Target, a phage tail assembly protein from Corynebacterium (possibly one domain of it): MATFTLDSLREVVDKKYAPTVIEDGDTRYELPNILRLEKKKRDKIFDLIASIEGAIEDGDGEDFDAQLSIFSEIIETAEKNGNGKALVNNLDDPAMLLEVATSWMEASELGEAEL

Starting design, a 66-residue minibinder: LSRKELRIKLRILKAELDSPDLGSEEVEELWSQIIKVLIQLLKSILKELKKLDEEEEEEEEEEENN

The two are predicted to dock like this:
Amino acid sequence: MATFTLDSLREVVDKKYAPTVIEDGDTRYELPNILRLEKKKRDKIFDLIASIEGAIEDGDGEDFDAQLSIFSEIIETAEKNGNGKALVNNLDDPAMLLEVATSWMEASELGEAEL
Amino acid sequence: LSRKELRIKLRILKAELDSPDLGSEEVEELWSQIIKVLIQLLKSILKELKKLDEEEEEEEEEEENN
């Protein structure tokens, strides 16, 4: 029960901070766990959120297209295999985009909140 | 709202999308609310990570109050 090898310990940690993966034929899209995002990507995503912060605070209904657009750019930025543009082009249906986004957010549970 | 509360809100909103008899306006409103929650969650996570980068100096400042 409490016995690990180093490899089994790595597997436990890697499963806890697992990426969100989407496969489309030979193409693999990978959204890293948010806690494992590179700082450069985290900074860019933070700036993207800041760019529409006023619009988000003004209201929710009239800015839906802007909200979709900014979240598409966030996902594009986060994708680690160089396939982000292709991924967001395939997520042109709001239902598809939101399913990916919610799955990514749910999979990126914050261990710091639950330790 | 805390991240935990935002995640609960997200689950509630997703469950509401499964409701029968939703019109297209109601679906779009729920989608908008979901995106707003996702942005707030992501902002909160990234703000915390950015604050952690700055905390090596903050620990010294908080010790000054003793």
């Amino acid at each position: 029960m409490a016995t690990f090898t180093l490899d089994s310990l790595r597997e436990v940690v890697d499963k806890k901070y697992a990426p969100t993966v989407i496969e489309d034929g030979d193409t693999r899209y990978e959204l890293p766990n948010i806690l494992r995002l590179e700082k450069k990507k985290r900074d860019k995503i933070f700036d993207l959120i800041a760019s529409i912060e006023g619009a988000i605070e003004d209201g929710d209904g009239e800015d839906f297209d802007a909200q979709l657009s900014i979240f598409s750019e966030i996902i594009e930025t986060a994708e680690k295999n160089g396939n982000g543009k292709a991924l967001v082009n395939n997520l042109d249906d709001p239902a598809m985009l939101l399913e990916v986004a919610t799955s990514w957010m749910e999979a990126s549970e914050l261990g710091e909140a639950e330790l | 709202l805390s991240r935990k509360e935002l995640r609960i809100k997200l689950r509630i909103l997703k469950a509401e999308l499964d409701s029968p008899d939703l019109g297209s306006e109601e679906v779009e409103e729920l989608w908008s609310q979901i995106i707003k929650v996702l942005i707030q969650l992501l902002k909160s996570i990234l703000k915390e990570l950015k604050k952690l980068d700055e905390e090596e100096e903050e620990e010294e400042e908080e010790e000054e109050n003793n």

The site is mostly helical. It has a hydrophobic surface that includes target Ile45, Ile49, Phe64, Phe71, Ile74, Leu98 and Met105, bordered by Arg42, Glu53 and the acidic run of Glu106, Glu109 and Glu112. The binder lays its second helix along this surface, while its first helix offers basic side chains to the acidic run. All structures and outcomes here are model predictions, untested by experiment.

## Variant 1: position 43

Lys43→Arg is predicted to be affinity-neutral. Either side chain on the binder's second helix lies against target Ile49 and forms a salt bridge with Glu53, so a long, positive residue of either kind seems to serve. The starting design stays.

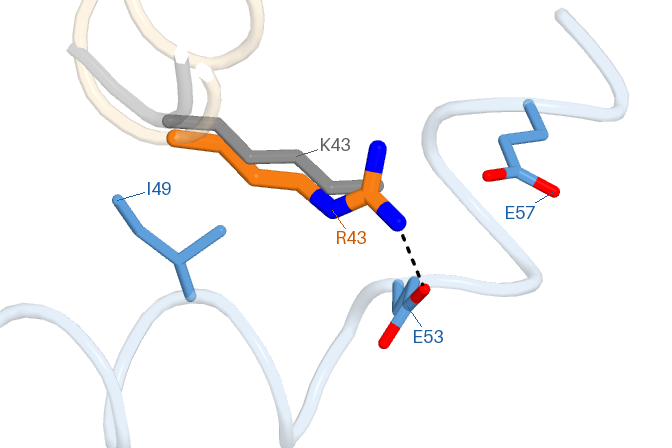
Lys43→Arg near target Ile49 and Glu53, with the old side chain gray, the new one orange and target residues blue. These views use one predicted model apiece and draw its polar contacts as dashes; only those that persist from model to model count as bonds in the text.

## Variant 2: positions 33, 35 and 42

With Gln33→Val + Ile35→Val + Leu42→Arg, the binder is expected to bind far worse, and no reliable docking emerges. Binder Gln33 has no lasting partner, but Leu42 normally sits among target Ile34, Ile45, Ile49, Ile74 and Met105. Burying a charge there is the likeliest cause, though the mutations are not separated.

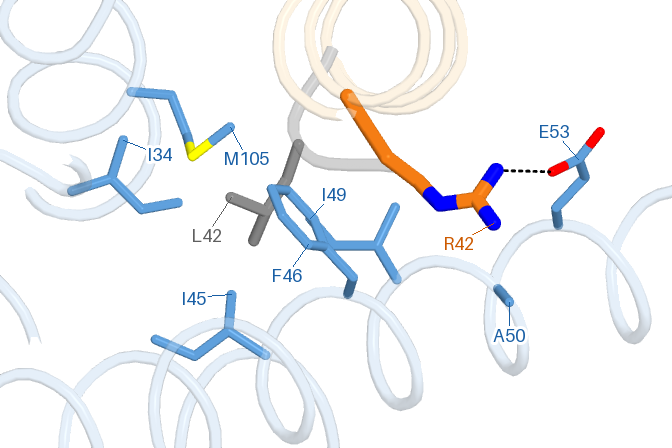
Leu42→Arg with target Ile34, Ile45, Ile49 and Met105.

## Variant 3: positions 28 and 35

Glu28→Gly + Ile35→Val likely ranks below the best design so far. Glycine gives up the contact with target Phe64, and the shorter valine no longer reaches target Leu68. Thinner packing could explain the drop, as could glycine's tendency to loosen a helix.

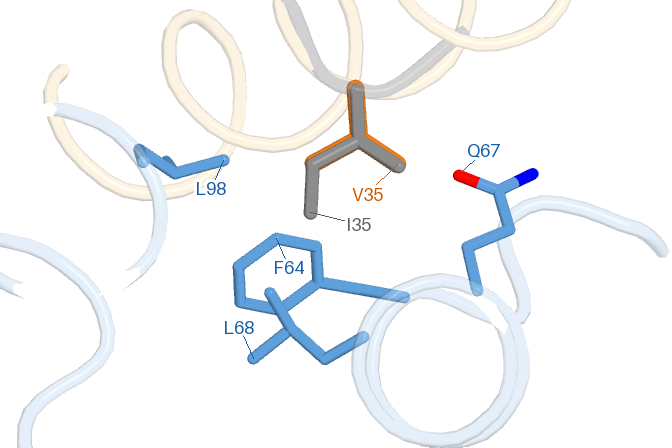
Ile35→Val with target Phe64, Gln67, Leu68 and Leu98.

## Variant 4: position 11

Arg11→Tyr is classed as neutral for predicted affinity. The arginine, on the first helix, only grazes target Glu109, and tyrosine finds no consistent partner. Little seems at stake here, and the starting design is retained.

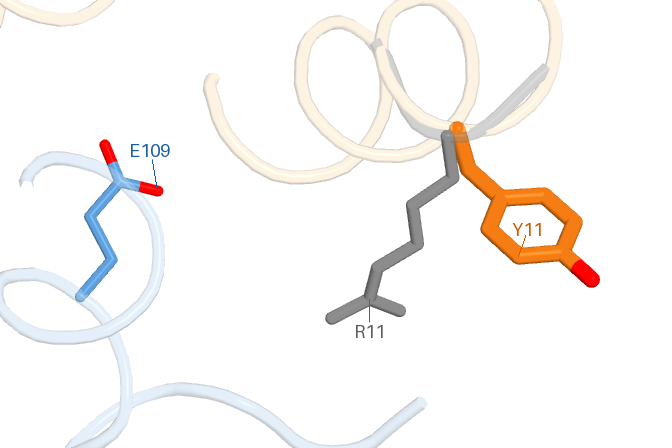
Arg11→Tyr beside target Glu109.

## Variant 5: positions 3 and 7

With Arg3→Ile + Arg7→Phe in place, the modelled binder plausibly binds better. Position 3 loses its contact with target Leu110 and its salt bridge to Glu112. Position 7 exchanges hydrogen bonds to the backbone of target Met105 and Ser108 for ring packing against Met105 and Glu109. With polar contacts lost and nonpolar contact gained, the source of the improvement is unclear. Both mutations are carried forward.

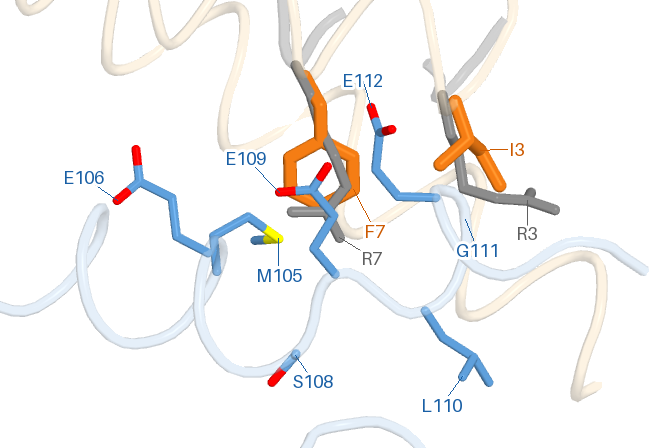
Arg3→Ile + Arg7→Phe with target Met105, Glu109, Leu110 and Glu112.

## Variant 6: positions 31 and 35

Trp31→Gln + Ile35→Phe likely ranks alongside the best design so far. Glutamine keeps target Phe64 and Leu98 but lets go of Pro94 and Ala95. Phenylalanine keeps the isoleucine's partners and also reaches target Leu97. The extra reach brings no clear net benefit, and the pair is not adopted.

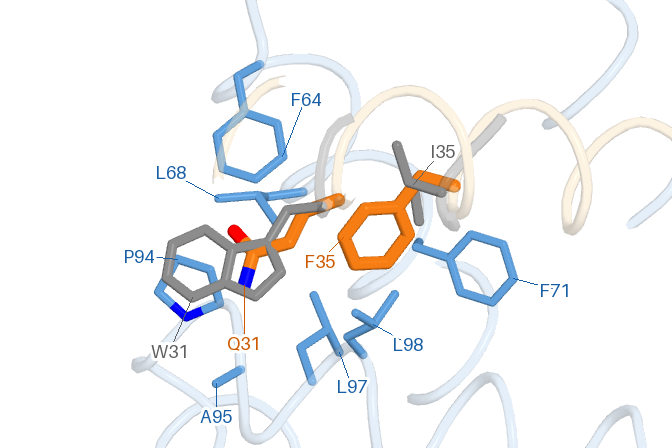
Trp31→Gln + Ile35→Phe with target Phe64, Pro94, Ala95, Leu97 and Leu98.

## Variant 7: position 31

Trp31→Gln alone is computed to be affinity-neutral. Target Pro94 and Ala95 again drop out of contact while Phe64 and Leu98 remain, which suggests that the large indole ring is dispensable. The best design so far is unchanged.

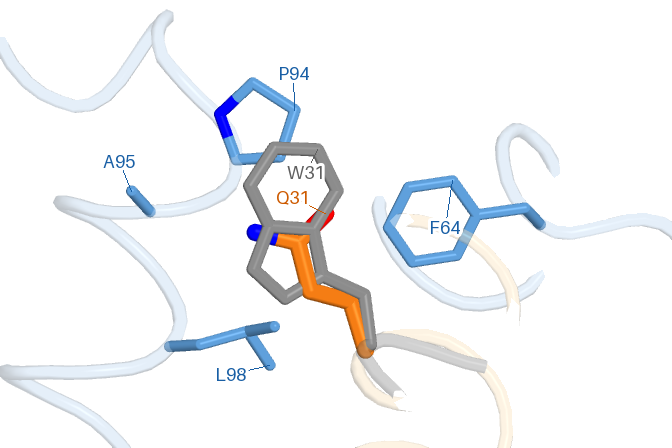
Trp31→Gln with target Phe64, Pro94, Ala95 and Leu98.

## Variant 8: positions 14, 38 and 46

With Lys14→Ile + Leu38→Met + Leu46→Pro, predicted binding is far worse, and the binder has no dependable placement. The mutations remove the charge that pairs with target Glu106, alter the residue facing Phe71, Ala101, Thr102 and Met105, and put proline opposite Arg42, Ile45 and Phe46. Proline cannot donate a backbone hydrogen bond and may distort the main binding helix, making it the leading suspect.

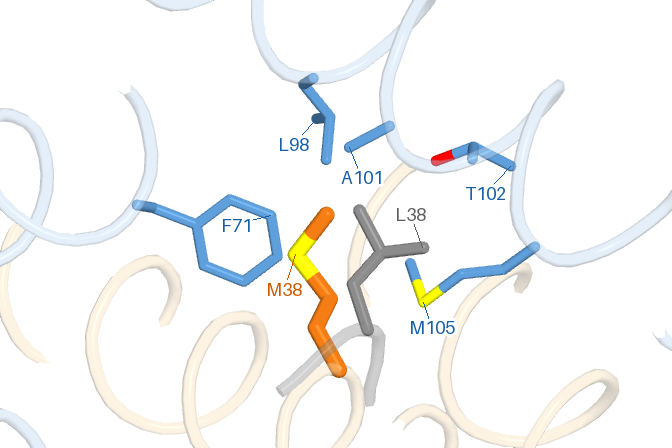
Leu38→Met with target Phe71, Ala101, Thr102 and Met105.

## Variant 9: positions 31 and 39

Trp31→Gln + Ile39→Phe is expected to rank level with the best design so far. Binder Ile39 touches target Gln67 and Phe71, and the ring extends further, to Ile49, Ile52, Ile70 and Ile74. Gln31 behaves as before. There is evidently room for an aromatic residue at 39, but the wider contact yields no clear gain and is not kept.

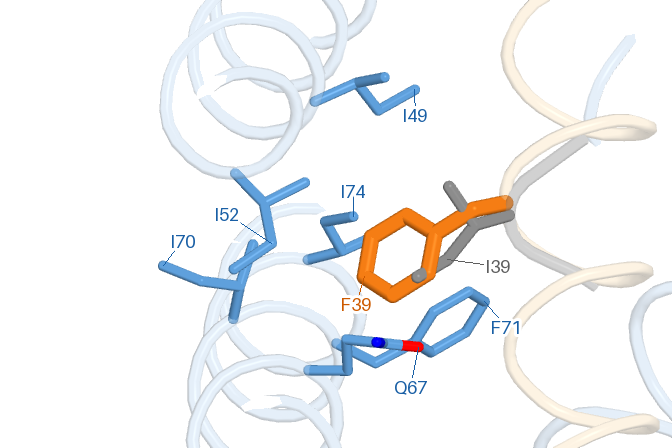
Ile39→Phe with target Ile49, Ile52, Ile70, Phe71 and Ile74.

## Variant 10: positions 7 and 36

Phe7→Trp + Lys36→Ile is predicted to reduce affinity. Tryptophan adds target Glu106 to the Met105 and Glu109 contacts, while Ile36 keeps target Gln67 but loses Glu62. Both changes put hydrophobic bulk near acidic surface, which may be a poor match, but neither is tested alone.

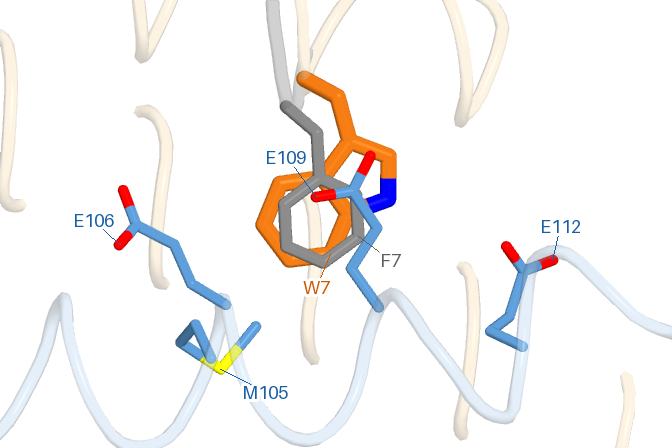
Phe7→Trp with target Met105, Glu106 and Glu109.

## Variant 11: positions 31, 35 and 39

With Trp31→Gln + Ile35→Phe + Ile39→Phe, the model points to better binding. Binder Phe35 contacts target Phe64, Gln67, Leu68, Phe71, Leu97 and Leu98. One helical turn along, Phe39 covers target Ile52, Gln67, Ile70, Phe71 and Ile74. Binder Ser32 also gains contact with target Phe64 and a backbone hydrogen bond with Gln67.

Gln31 is neutral alone and with either phenylalanine, so the gain appears to need both rings, perhaps because together they fill the hydrophobic surface around target Phe71. Whether Gln31 helps make room is untested. All three mutations are carried forward.

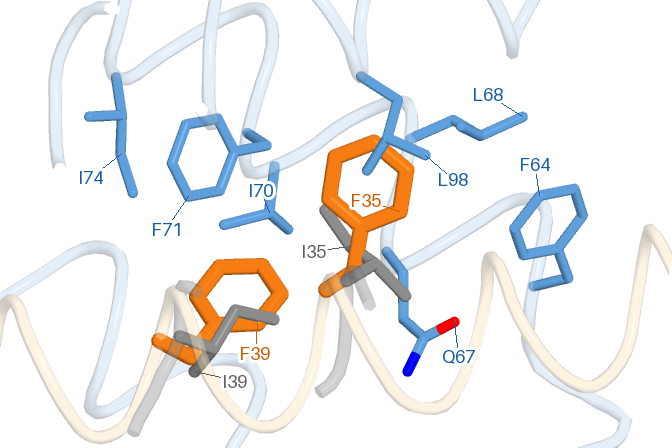
Ile35→Phe + Ile39→Phe with target Phe64, Leu68, Ile70, Phe71, Ile74 and Leu98.

## Variant 12: positions 42 and 48

Leu42→Ile + Glu48→Trp likely falls below the best design so far. Isoleucine retains target Ile49, Phe71 and Met105 but loses Ile34, Ile74 and Trp104. Trp48 gains target Leu35 and Leu110, where glutamate only brushed Leu115. A side chain that branches close to the backbone may fill the pocket at 42 less well, although tryptophan could share the blame.

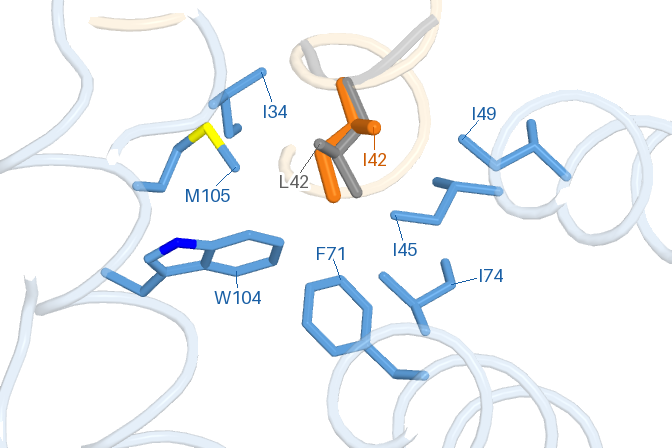
Leu42→Ile with target Ile34, Ile49, Phe71, Ile74 and Trp104.

## Variant 13: positions 7, 14 and 42

Phe7→Met + Lys14→Met + Leu42→Val is classed as strongly affinity-reducing in the prediction. Val42 loses the same pocket contacts as isoleucine. Met7 moves from target Met105 toward Glu106, and Met14 touches target Leu98 and Thr102 but cannot form the salt bridge to Glu106. Binder Arg11 also loses a salt bridge to target Glu109, so core packing and charge pairing suffer together.

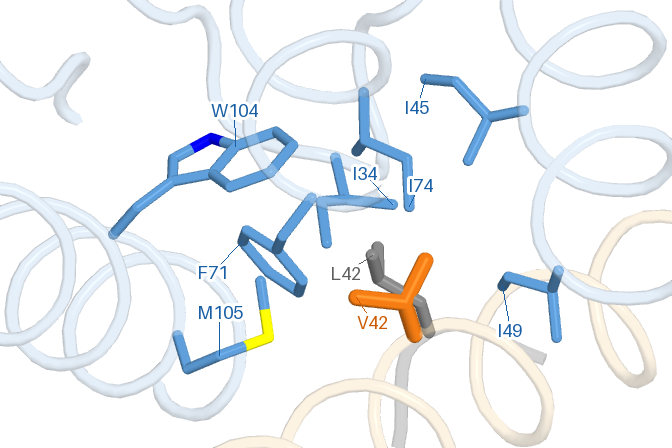
Leu42→Val with target Ile34, Ile74, Trp104 and Met105.

## Variant 14: positions 7, 36 and 42

With Phe7→Met + Lys36→Ser + Leu42→Val, the binder plausibly binds worse in the model. Met7 and Val42 change contacts as in variant 13, while serine, like lysine, only skims target Gln67. The drop is milder with binder Lys14 intact, hinting that its charge helps in this setting. Incomplete filling at 42 is again a likely contributor.

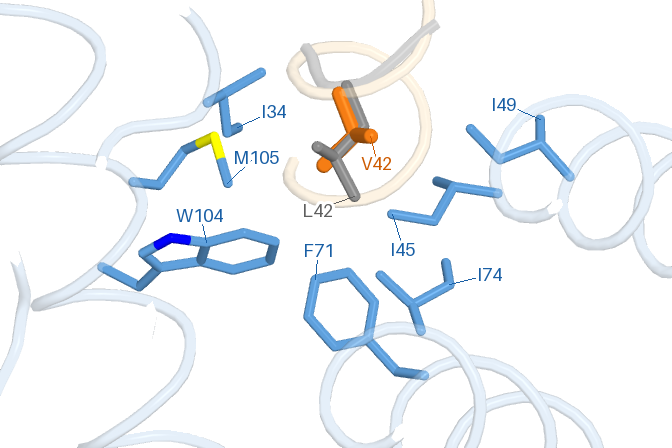
Leu42→Val with target Ile45, Ile49, Phe71 and Ile74.

## Variant 15: positions 34, 45 and 49

Ile34→Ala + Ile45→Leu + Leu49→Ala is expected to rank beneath the best design so far. Binder Ala34 still touches target Leu98, Leu45 settles against target Ile34, and Ala49 keeps target Leu35 but loses Leu115. The salt bridges to target Glu106 and Glu109 disappear as binder Lys14 turns to Glu99. The alanines may remove packing that holds the helices in position.

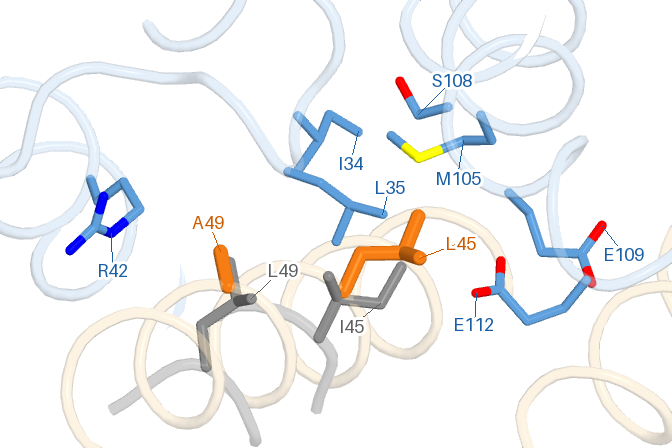
Ile45→Leu + Leu49→Ala with target Ile34, Leu35 and Arg42.

## Variant 16: position 7

Phe7→Arg is predicted to enhance affinity. The restored arginine lies against target Met105 and Glu109, as the ring does. It also hydrogen-bonds to the Met105 backbone and to Ser108, and forms a salt bridge with Glu112. A long chain with a charged tip seems well suited to this half-greasy, half-acidic spot.

Glu112 originally paired with binder Arg3, so the gain in variant 5 may owe more to Arg3→Ile than to phenylalanine, though the designs also differ elsewhere. Arg7 is carried forward.

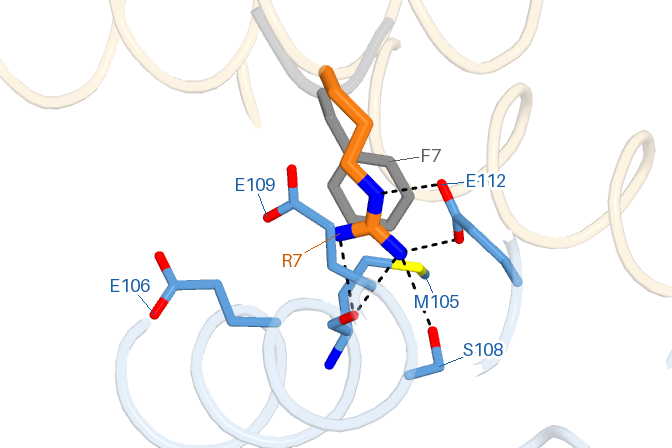
Phe7→Arg with target Met105, Ser108, Glu109 and Glu112.

## Variant 17: positions 41 and 46

With Leu41→Ala + Leu46→Ile, the binder is computed to bind far worse. Ile46 keeps target Arg42, Ile45 and Phe46, but Ala41 leaves target Met105 and touches Leu110 instead. Binder Arg7 also abandons target Met105 and Ser108 for Glu109 and Leu110. Leu41 may therefore support the arrangement around Met105, although a poorer fit at 46 cannot be excluded.

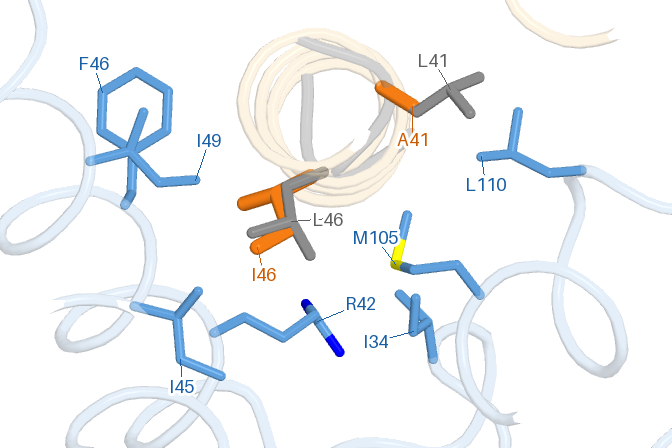
Leu41→Ala + Leu46→Ile with target Arg42, Ile45, Phe46, Met105 and Leu110.

## Variant 18: positions 10 and 28

Leu10→Arg + Glu28→Arg likely ranks lower than the best design so far. Binder Leu10 lightly touches target Thr102 and Met105, whereas Arg10 forms a salt bridge with Glu109. Arg28 keeps the contact with target Phe64. Binder Arg7 again loses target Met105 and Ser108 and pairs with Glu109, so the added charge may disrupt a better network than it creates.

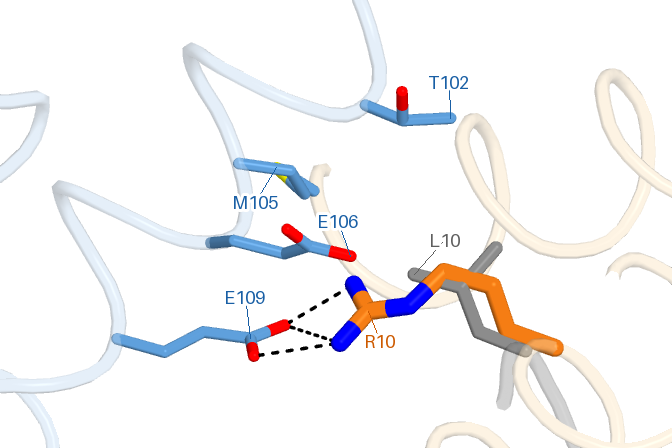
Leu10→Arg with target Thr102, Met105 and Glu109.

## Variant 19: positions 14, 36 and 39

Lys14→Ile + Lys36→Arg + Phe39→Tyr is neutral for predicted affinity. Tyrosine keeps the phenylalanine's contacts and adds hydrogen bonds to the backbone of target Gln67 and Phe71. Ile14 retains target Thr102 without the Glu106 salt bridge, and Arg36 leaves target Ile56 and just grazes Gln67. Gains and losses may cancel, or each may be small. None is adopted.

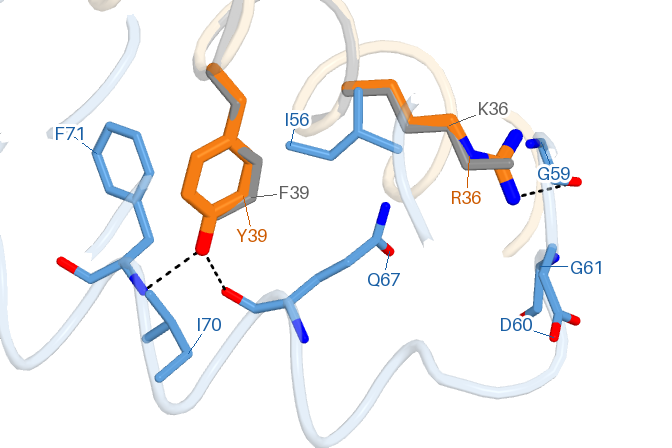
Lys36→Arg + Phe39→Tyr with target Ile56, Gln67, Ile70 and Phe71.

## The final design

The best design overall is variant 16: LSIKELRIKLRILKAELDSPDLGSEEVEELQSQIFKVLFQLLKSILKELKKLDEEEEEEEEEEENN

It carries Arg3→Ile + Trp31→Gln + Ile35→Phe + Ile39→Phe, with position 7 back to arginine. It is predicted to bind far better than the starting design, with a confidently modelled interface.

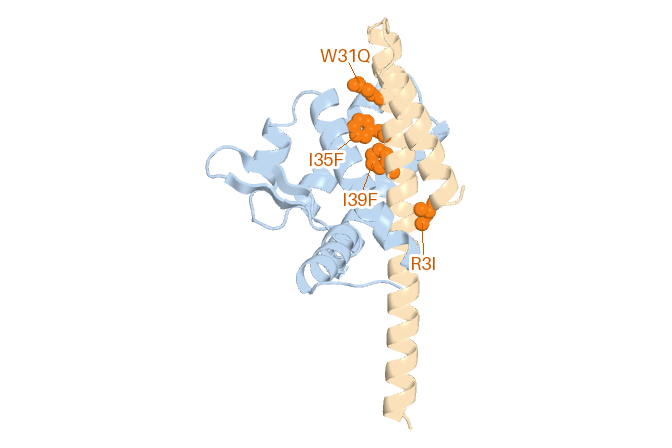
The final complex, with the target pale blue, the binder pale orange and side chains that differ from the start as orange spheres.

## What this target wants

The predictions favor an unbroken helix with a well-filled hydrophobic face. Binder positions 35 and 39 do best with aromatic rings together, flanking target Phe71. Leucines at 38, 41, 42 and 46 continue that face across target Met105, Ile49 and Ile45. Every variant replacing one of them fares worse, though always with other mutations present, and the evidence is most consistent for Leu42.

At the acidic edge, the predictions favor arginine at binder position 7, reaching target Met105, Ser108 and Glu112, in a design with isoleucine at 3. Binder Arg11, Lys14, Lys43 and Asp53 pair with target Glu109, Glu106, Glu53 and Arg42, respectively. Positions 11, 31 and 43 tolerate the substitutions tried, and the charge at 14 is not always needed.

The modelled outcomes argue against charged or beta-branched residues at 42, proline or glycine in the binding helix, trimming its hydrophobic residues to alanine, and changes that pull Arg7 away from target Met105 and Ser108.